# Fitting an antibody to a charged surface of MutT

A surface that mixes positive and negative charges sets a binder a difficult chemical problem: polar groups that lose their water need new partners, while nonpolar patches need cover. The site considered here, on the 8-oxo-dGTP pyrophosphatase MutT from Microbacteriaceae, combines arginines, carboxylates and small hydrophobic residues across helices, strands and loops. All structures and binding effects described here are computed, not measured, and may be mistaken.

Target sequence: MTAVVQVDDRFLVARQRDSGLWSLVGGSIEPGEEPEAALLREVREELGVPVAVRGIVGAYGGAALETSYPNGDRVGYVTIAYRCEPASTDFALEPSELIETRWVTQADIAGLDRHRWIDDVLEDAVRTAP

Starting antibody Fv: VH: QVQLVQSGAEVKKPGASVKVSCKASGYDFLYNLIHWVRQAPGQGLEYMGWINMEGGEANYAQKFQGRVTMTRDTSISTVYMEVRRLRSDDTAVYYCATNDGITYVWGQGTLVTVSS VL: DIVMTQSPSSLSASVGDRVTITCRASQNVRAGLHWYQHEPGKAPKLLIYASSTLAGGVTSRFSGSGSGTDFTLTISTLQPEDFATYYCLQTRFEPSTFGGGTKVDIK

Backbone model:
Amino acid sequence: MTAVVQVDDRFLVARQRDSGLWSLVGGSIEPGEEPEAALLREVREELGVPVAVRGIVGAYGGAALETSYPNGDRVGYVTIAYRCEPASTDFALEPSELIETRWVTQADIAGLDRHRWIDDVLEDAVRTAP
Amino acid sequence: QVQLVQSGAEVKKPGASVKVSCKASGYDFLYNLIHWVRQAPGQGLEYMGWINMEGGEANYAQKFQGRVTMTRDTSISTVYMEVRRLRSDDTAVYYCATNDGITYVWGQGTLVTVSS
Amino acid sequence: DIVMTQSPSSLSASVGDRVTITCRASQNVRAGLHWYQHEPGKAPKLLIYASSTLAGGVTSRFSGSGSGTDFTLTISTLQPEDFATYYCLQTRFEPSTFGGGTKVDIK
């Protein structure tokens, strides 16, 4: 699940500790967990604040979300991106997962060292904005 | 301010290896990617790949996969880029670069000359 | 890898001219296209990022446009310091790839 956390024309991106790359906040669904509930749980875990879900931006997968394991298995991940409004911008980051956050315009994301699939997510978020 | 300082020029014979260093200073370097770009004489810029200082993982452009190895030494904030089995067309200026949060900061470049 | 095709490979122009350089990506790179200026003996300099956003400290004579596969760098009024080689760079897909470059020479 992927959270498109937005205030005005700016989007929240976070630099991931394990990769050093900028990305969107999110995580995996737990067994028996509904997608939106998983999103809300992951956002609270990583940012320390709740968000209000405002809709779906899109679903994403493909080569950019594939992982190969040493045993030869290939895994393709699928994520649903939700448009979110944060209840507060005073975050308490989970330091084992996130190094820092930044508010960026959609244009600015292309200048960051990032997980590149998020370019599609943010472009879609801008294109579909109410 | 982030600064990148590269090792000096090298002259090598075909078949040898070269290891270029890139030392970072100015702030917490551990979380930054270091990119490598080269330019052969009379040619354009060529992207080689990147390394993450913190974890040491690297991503290589397909052309360099198998011949280029990037490593790091976090204790001295230094990244190394090694090209093995050098050919004459590996003669180039090699640059390291990193994003300082605003723009890209570049090393001064390292000339590697491969001649018999 | 994504192929970036720059056009022209070189051009001659006079101070005061309007110069237009194009770049075509082999796949849709969205806005993940940047423009660099490069002079021999110096490090590359970022001019435009995300297709059209002017980098800090760069003169407004430079502008960028386009998205997807077709991109343009424009120098509105060429100055003596603008004689250099210009490169597009895509960063939408791994690995990043440069265009072949456009050398701008004095006529």
């Amino acid at each position: 699940m992927t959270a498109v956390v937005q205030v005005d024309d700016r989007f929240l991106v976070a630099r991931q500790r394990d990769s050093g790359l900028w990305s969107l906040v999110g995580g995996s669904i737990e067994p028996g967990e509904e997608p939106e509930a998983a999103l809300l749980r992951e956002v609270r875990e990583e940012l320390g604040v709740p968000v209000a879900v405002r809709g779906i931006v899109g679903a994403y997968g493909g080569a950019a979300l594939e992982t190969s394991y040493p045993n030869g298995d290939r895994v393709g991940y699928v994520t649903i991106a939700y448009r979110c409004e944060p209840a507060s911008t005073d975050f308490a980051l989970e330091p084992s997962e996130l190094i820092e956050t930044r508010w960026v315009t959609q244009a600015d994301i292309a200048g960051l060292d990032r997980h590149r699939w998020i370019d599609d997510v943010l472009e879609d978020a801008v294109r579909t904005a109410p | 301010q982030v600064q990148l300082v590269q090792s000096g020029a090298e002259v090598k014979k075909p078949g040898a290896s070269v290891k270029v260093s890139c030392k970072a200073s100015g702030y917490d370097f551990l979380y930054n990617l270091i990119h490598w770009v080269r330019q052969a004489p009379g040619q354009g810029l060529e992207y080689m790949g990147w390394i993450n200082m913190e974890g040491g993982e690297a991503n290589y452009a397909q052309k360099f996969q198998g011949r280029v190895t990037m490593t790091r030494d976090t204790s001295i904030s230094t990244v190394y880029m090694e090209v093995r089995r050098l050919r004459s067309d590996d003669t180039a200026v090699y640059y390291c670069a990193t994003n300082d949060g605003i723009t890209y900061v570049w090393g001064q470049g390292t000339l590697v000359t491969v001649s018999s | 890898d994504i192929v970036m095709t720059q056009s022209p490979s070189s051009l001659s122009a006079s101070v005061g001219d309007r110069v237009t350089i194009t770049c075509r990506a082999s796949q849709n790179v969205r806005a993940g296209l940047h423009w660099y200026q490069h002079e021999p003996g110096k490090a590359p300099k970022l001019l435009i990022y995300a297709s059209s956003t002017l980098a800090g400290g760069v003169t407004s004579r430079f502008s960028g446009s386009g998205s997807g596969t077709d991109f343009t760098l424009t120098i509105s009024t060429l100055q003596p310091e603008d004689f250099a080689t210009y490169y597009c760079l895509q960063t939408r897909f791994e690995p990043s790839t440069f265009g072949g470059g456009t050398k701008v020479d004095i006529k």

Numbering is sequential along each chain. Residues marked heavy or light belong to the antibody, and all others to the target. Each candidate is made from, and compared with, the baseline, the best design so far.

## Candidate 1

Heavy L30S and G55N replace residues with no steady target contact. Light T91N replaces a CDR-L3 threonine that hydrogen-bonds to the Ala110 backbone and, through its own backbone, to Arg114 and Arg116.

The modelled interaction gets stronger, and this becomes the baseline. Light Asn91 keeps those bonds and adds one to Arg114, while the new heavy residues only graze the target. Heavy Tyr31 loses contacts as its neighbours gain some. The added amide plausibly helps, although its effect is not isolated.

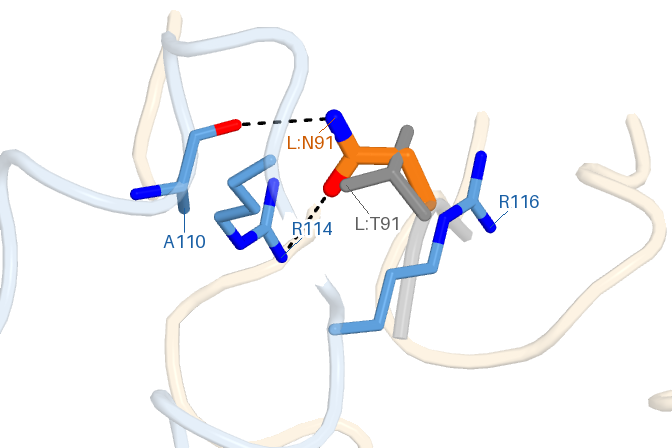
Light T91N beside Ala110, Arg114 and Arg116, with the old side chain gray, the new one orange and target residues blue. In every panel, a dashed line is a polar contact in that particular model; the text goes by what most predictions agree on, which may be fewer bonds.

## Candidate 2

In CDR-H3, heavy G101K replaces a glycine brushing Arg102, Gly111 and Leu112, and heavy Y104E a tyrosine bonded to the Gly111 backbone. Light R92L removes an arginine that rests on Asp119 and pairs with Asp120.

The combination is predicted to be harmful and is dropped. The antibody docks differently: heavy Lys101 reaches Glu45 and Glu94, light Leu92 meets Pro86, and heavy Glu104 has no steady partner. Losing a salt bridge and placing lysine near Arg102 may both disfavor the original pose.

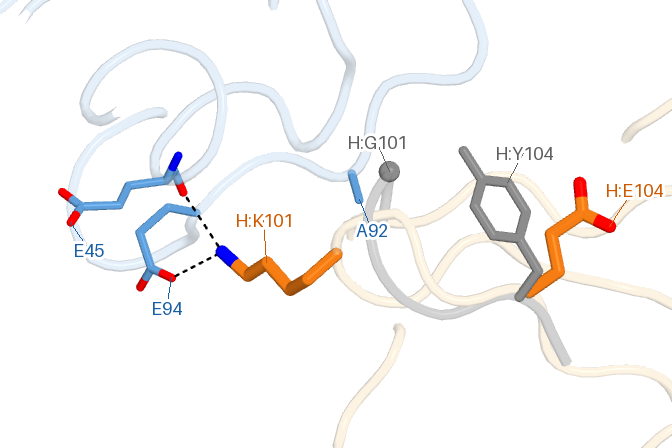
Heavy G101K and Y104E with Glu45, Ala92 and Glu94, the old binder laid onto the new pose.

## Candidate 3

Light A31F enlarges a CDR-L1 alanine lying against Ala107, and light S96D replaces a CDR-L3 serine hydrogen-bonded to Arg116.

The pair is predicted to be helpful and joins the baseline. Light Phe31 covers both Gln106 and Ala107, and light Asp96 forms a salt bridge with Arg116. Broader packing on the helix and charge complementarity are both reasonable explanations.

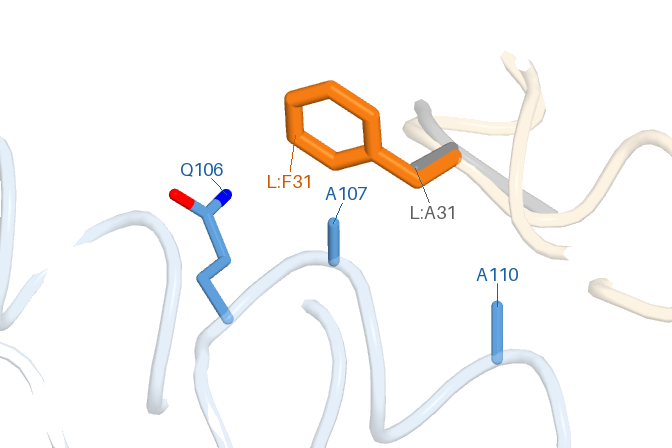
Light A31F with Gln106, Ala107 and Ala110.

## Candidate 4

Heavy Y31F and light A50R alter residues loosely touching Arg15 and Ala107/Ala110, respectively. Light R30Y removes salt bridges to Asp120 and Glu123, and light F93Y changes a residue whose backbone bonds to Arg116.

The modelled interaction gets much weaker, so the baseline stands. Light Arg50 pairs with Asp108 and light Tyr30 hydrogen-bonds to Glu123, but light Tyr93 loses the backbone bond, light Phe31 leaves Gln106, and CDR-H3 loses bonds to Arg102 and Asp113. Fitting arginine into an alanine's space may disturb the surrounding contacts.

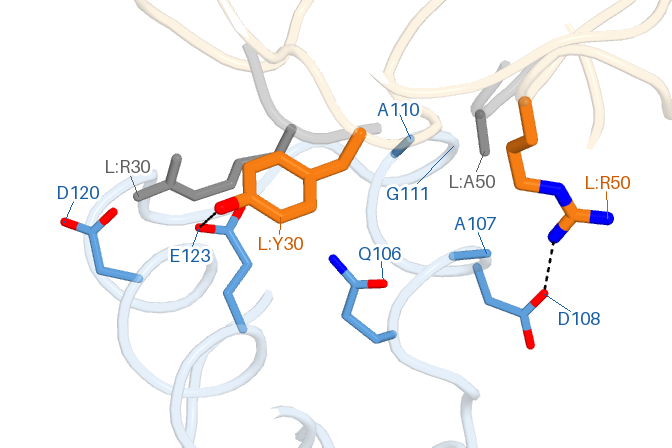
Light A50R and R30Y near Ala107, Asp108, Ala110, Asp120 and Glu123.

## Candidate 5

In CDR-H2, heavy N52D replaces an asparagine bonded to the Ser19 backbone, and heavy N55T one skimming Asp18 and Ser19. Heavy D100E changes a residue whose backbone bonds to Arg102, while heavy G101D replaces the neighbouring, loosely contacting glycine.

Predicted binding weakens, and none is kept. Heavy Asp101 forms a salt bridge with Arg102, but the bonds from heavy positions 52 and 100 disappear, as does that between heavy Asn99 and Asp113. These losses may outweigh the new charge pair.

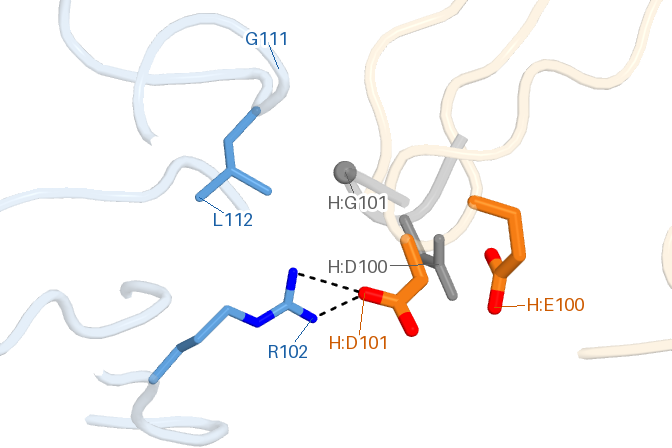
Heavy G101D and D100E with Arg102, Gly111 and Leu112.

## Candidate 6

Heavy D100Y and G101L put bulky side chains where the aspartate's backbone bonds to Arg102 and the glycine just reaches it.

This pair is predicted to be harmful and is set aside. Heavy Tyr100 finds no steady contact, and heavy Leu101 only grazes Arg102. Hydrophobic bulk seems a poor exchange for a polar bond to arginine.

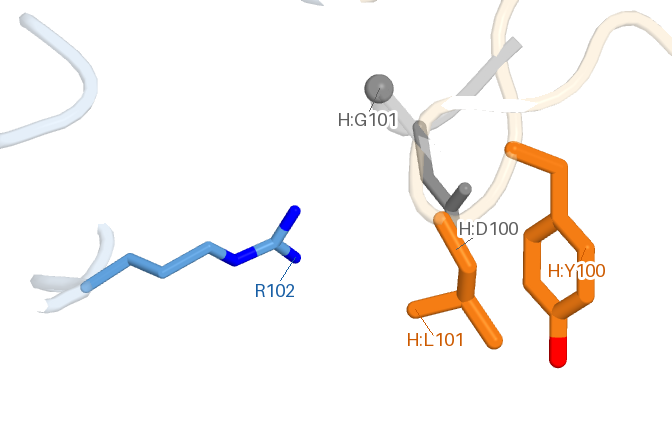
Heavy G101L and D100Y near Arg102, the old binder laid onto the new pose.

## Candidate 7

Heavy L33I changes a leucine packed against Leu21 and Asp113. Heavy N52I and N55E replace the asparagines bonded to the Ser19 backbone and skimming Asp18, respectively. Light D96L removes the carboxylate paired with Arg116.

A large weakening of the modelled interaction leaves the baseline in place. Heavy Ile33 preserves the packing, but heavy Ile52 rests on Ser19 without bonding, heavy Glu55 approaches the like-charged Asp18, and light Leu96 scarcely reaches Arg116. Repulsion and lost polar partners probably compound each other.

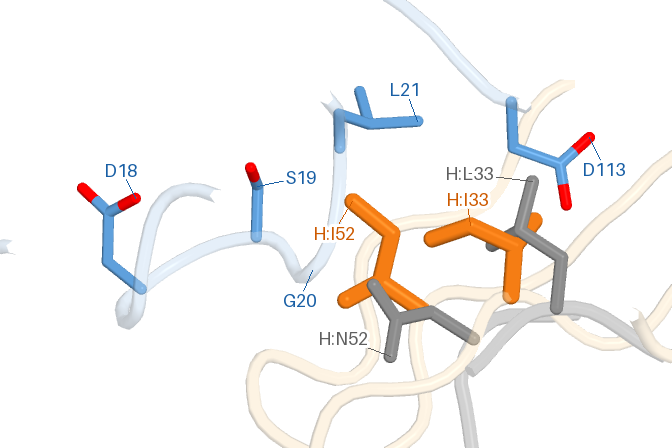
Heavy L33I and N52I with Asp18, Ser19, Leu21 and Asp113.

## Candidate 8

Heavy N99L removes a hydrogen bond to Asp113. Light F31L shrinks the cover over Gln106 and Ala107, light G32N enlarges a glycine just touching Ala110, and light R92Q replaces the arginine engaging Arg116, Asp119 and Asp120.

The set is predicted to be very harmful and is discarded. The pose shifts, with heavy Leu99 against Leu112 and light Asn32 bonded to Asp119, while light Leu31 and Gln92 make only marginal contact. Giving up both aromatic packing and the Asp120 salt bridge is a likely cause.

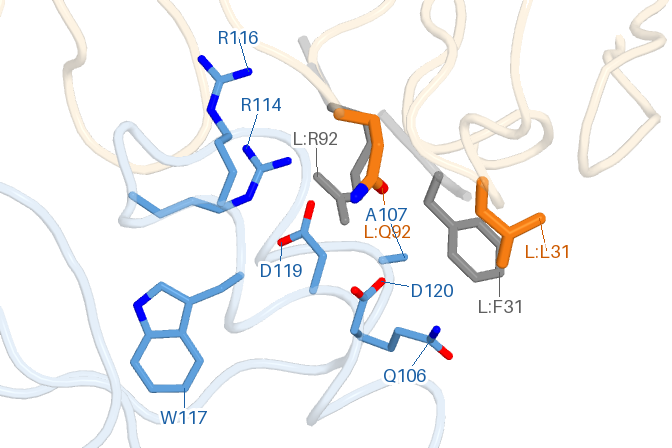
Light R92Q and F31L near Gln106, Ala107, Arg116, Asp119 and Asp120.

## Candidate 9

Heavy N55S shortens the side chain skimming Asp18 and Ser19, and heavy G101D adds a carboxylate where glycine brushes Arg102.

The modelled interaction gets weaker, and the baseline is retained. Heavy Asp101 pairs with Arg102, but heavy Ser55 loses contact, and bonds from heavy Asn99, heavy Asp100 and light Phe93 vanish. The salt bridge apparently does not guarantee a net gain.

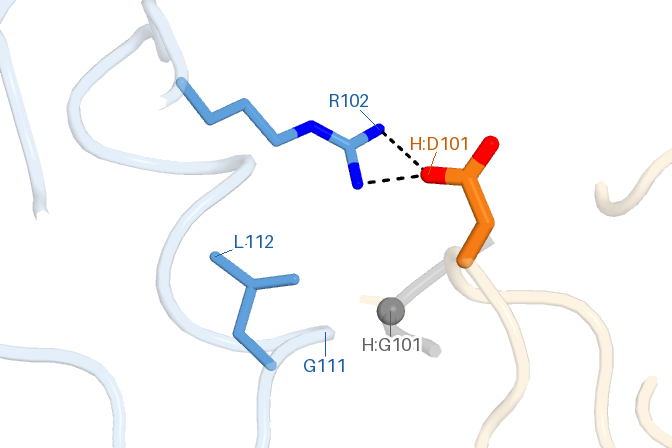
Heavy G101D with Arg102, Gly111 and Leu112.

## Candidate 10

Heavy S30T and D100Y change residues whose backbones bond to Arg15 and Arg102, respectively.

Both are left behind, as together they are predicted to be harmful. Neither new residue holds a steady contact. Since the lost bonds involve the main chain, the side chains may act indirectly, through loop shape.

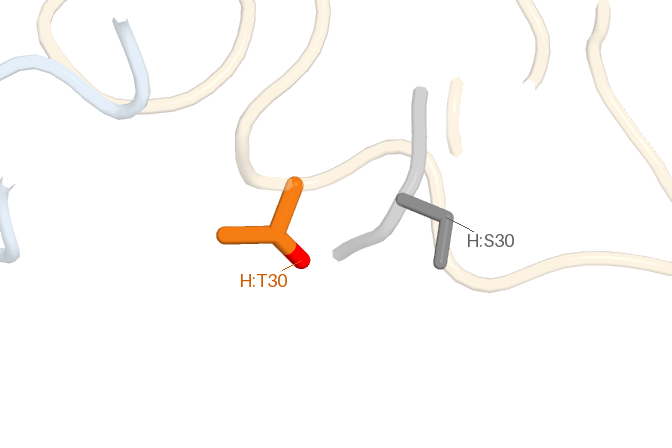
Heavy S30T, the old binder laid onto the new pose, with no target residue close enough to draw.

## Candidate 11

Heavy N32D replaces a CDR-H1 asparagine that lies against Arg15 and bonds to the Gly20 backbone. Heavy N52S shortens the partner of the Ser19 backbone, and heavy G101D again replaces the glycine near Arg102. Light R30L removes salt bridges to Asp120 and Glu123.

Here the modelled interaction gets stronger, and all four enter the baseline. Heavy Asp32 and Asp101 pair with Arg15 and Arg102, heavy Ser52 keeps the backbone bond, and light Leu30 packs against Asp119 and Glu123. Heavy Tyr31 regains Arg17 and Ile99. Because G101D also appears in weaker candidates, the gain probably depends on its companions.

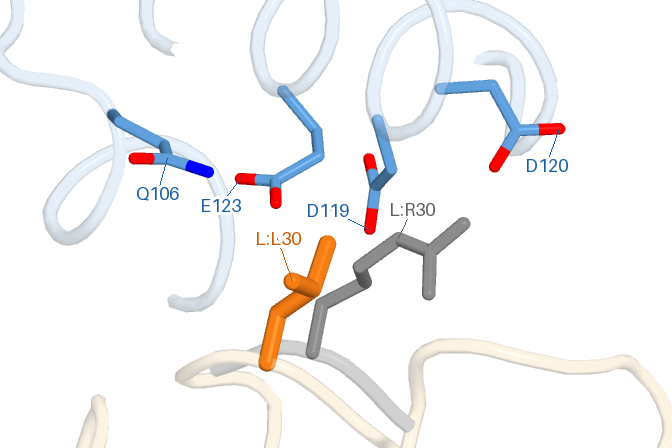
Light R30L with Gln106, Asp119, Asp120 and Glu123.

## Candidate 12

Heavy Y31F removes the hydroxyl from a tyrosine that bonds to Arg17 and lies against Ile99. Heavy L33M replaces the leucine on Leu21 and Asp113.

The pair is predicted to be harmless but offers no advantage, so it is not adopted. Heavy Phe31 keeps Ile99 and trades Arg17 for a backbone bond to Arg15, while heavy Met33 preserves the packing. Similar nonpolar coverage may explain the tolerance.

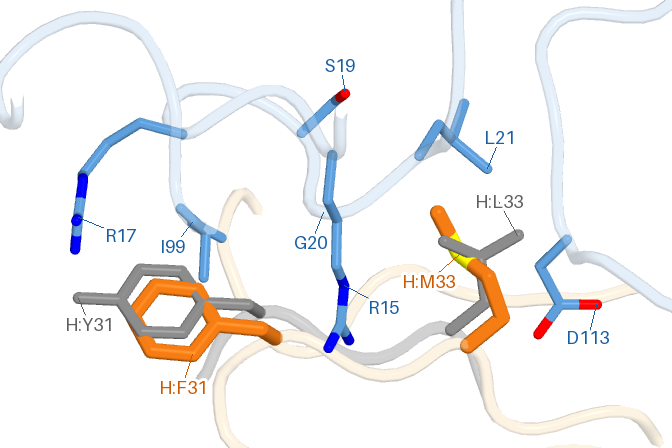
Heavy Y31F and L33M near Arg15, Arg17, Leu21, Ile99 and Asp113.

## Candidate 13

Heavy N99K replaces an asparagine now bonded to the Gly111 backbone. Light T53K changes a CDR-L2 residue without steady contact, and light F93Y one that only brushes Arg116.

Predicted binding is essentially unchanged, as is the baseline. Light Lys53 pairs with Asp108, and heavy Lys99 packs against Gly111 and Asp113 without a salt bridge. The new charge pair may merely offset the lost hydrogen bond and the withdrawal of heavy Ile102 from Gly111.

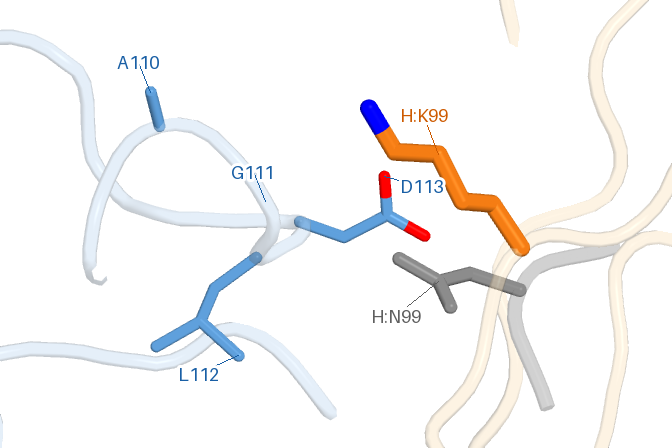
Heavy N99K with Ala110, Gly111, Leu112 and Asp113.

## Candidate 14

Heavy N99K and light T53K recur without light F93Y, again replacing the partner of Gly111 and a threonine with no steady contact.

They are predicted to be neutral and are not carried forward. Light Lys53 again pairs with Asp108, while heavy Lys99 only grazes Asp113. The matching outcomes suggest that a hydroxyl at light position 93 matters little in this setting.

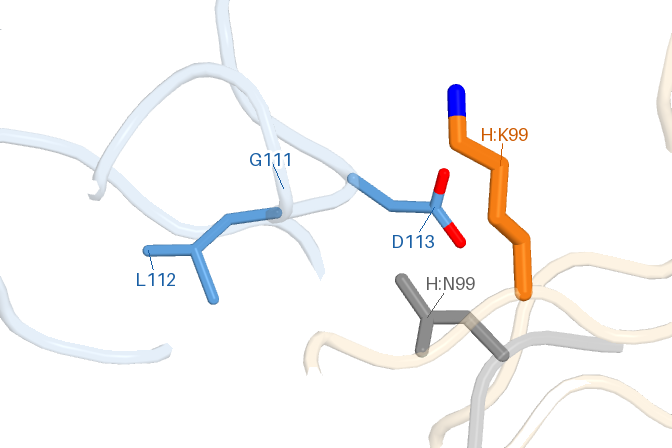
Heavy N99K with Gly111, Leu112 and Asp113.

## The resulting design

Candidate 11, which includes the substitutions of candidates 1 and 3, is the best overall. Its interface is modelled confidently, and it is predicted to bind far better than the starting antibody.

Final sequence: VH: QVQLVQSGAEVKKPGASVKVSCKASGYDFSYDLIHWVRQAPGQGLEYMGWISMENGEANYAQKFQGRVTMTRDTSISTVYMEVRRLRSDDTAVYYCATNDDITYVWGQGTLVTVSS VL: DIVMTQSPSSLSASVGDRVTITCRASQNVLFGLHWYQHEPGKAPKLLIYASSTLAGGVTSRFSGSGSGTDFTLTISTLQPEDFATYYCLQNRFEPDTFGGGTKVDIK

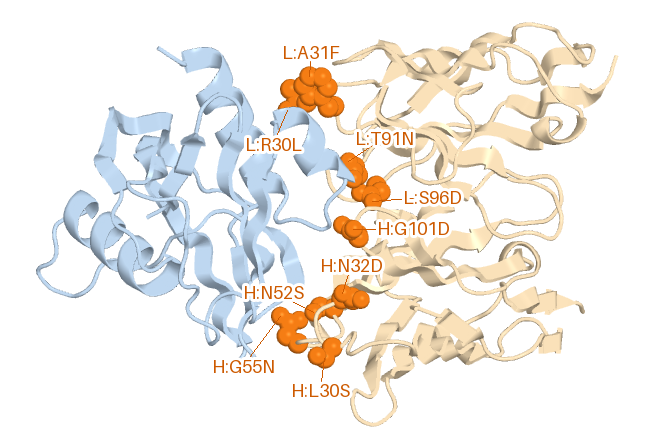
The final complex, with the target pale blue, the binder pale orange and side chains that differ from the start as orange spheres.

## What the target asks of a binder

The predictions favor carboxylates facing the target's arginines: heavy Asp32 at Arg15, light Asp96 at Arg116 and, with suitable accompanying substitutions, heavy Asp101 at Arg102. Light Arg92 supplies the opposite charge for Asp120. Compact polar residues suit exposed backbone, with heavy Ser52 at Ser19, heavy Asn55 at Asp18, and light Asn91 and His34 at Ala110. Heavy His35 provides a hydrogen bond to Asp113.

Packing is served by aromatic rings at light 31, over Gln106 and Ala107, and heavy 31, over Ile99, together with leucine or methionine at heavy 33 and leucine at light 30. Since substitutions come in groups, these individual roles remain inferences.

The predictions argue against an acid at heavy 55 beside Asp18, hydrophobic bulk at heavy 52, 100 and 101, and removing the charges at light 92 and 96. They also discourage pursuing a new salt bridge, such as one to Asp108, at the expense of existing contacts.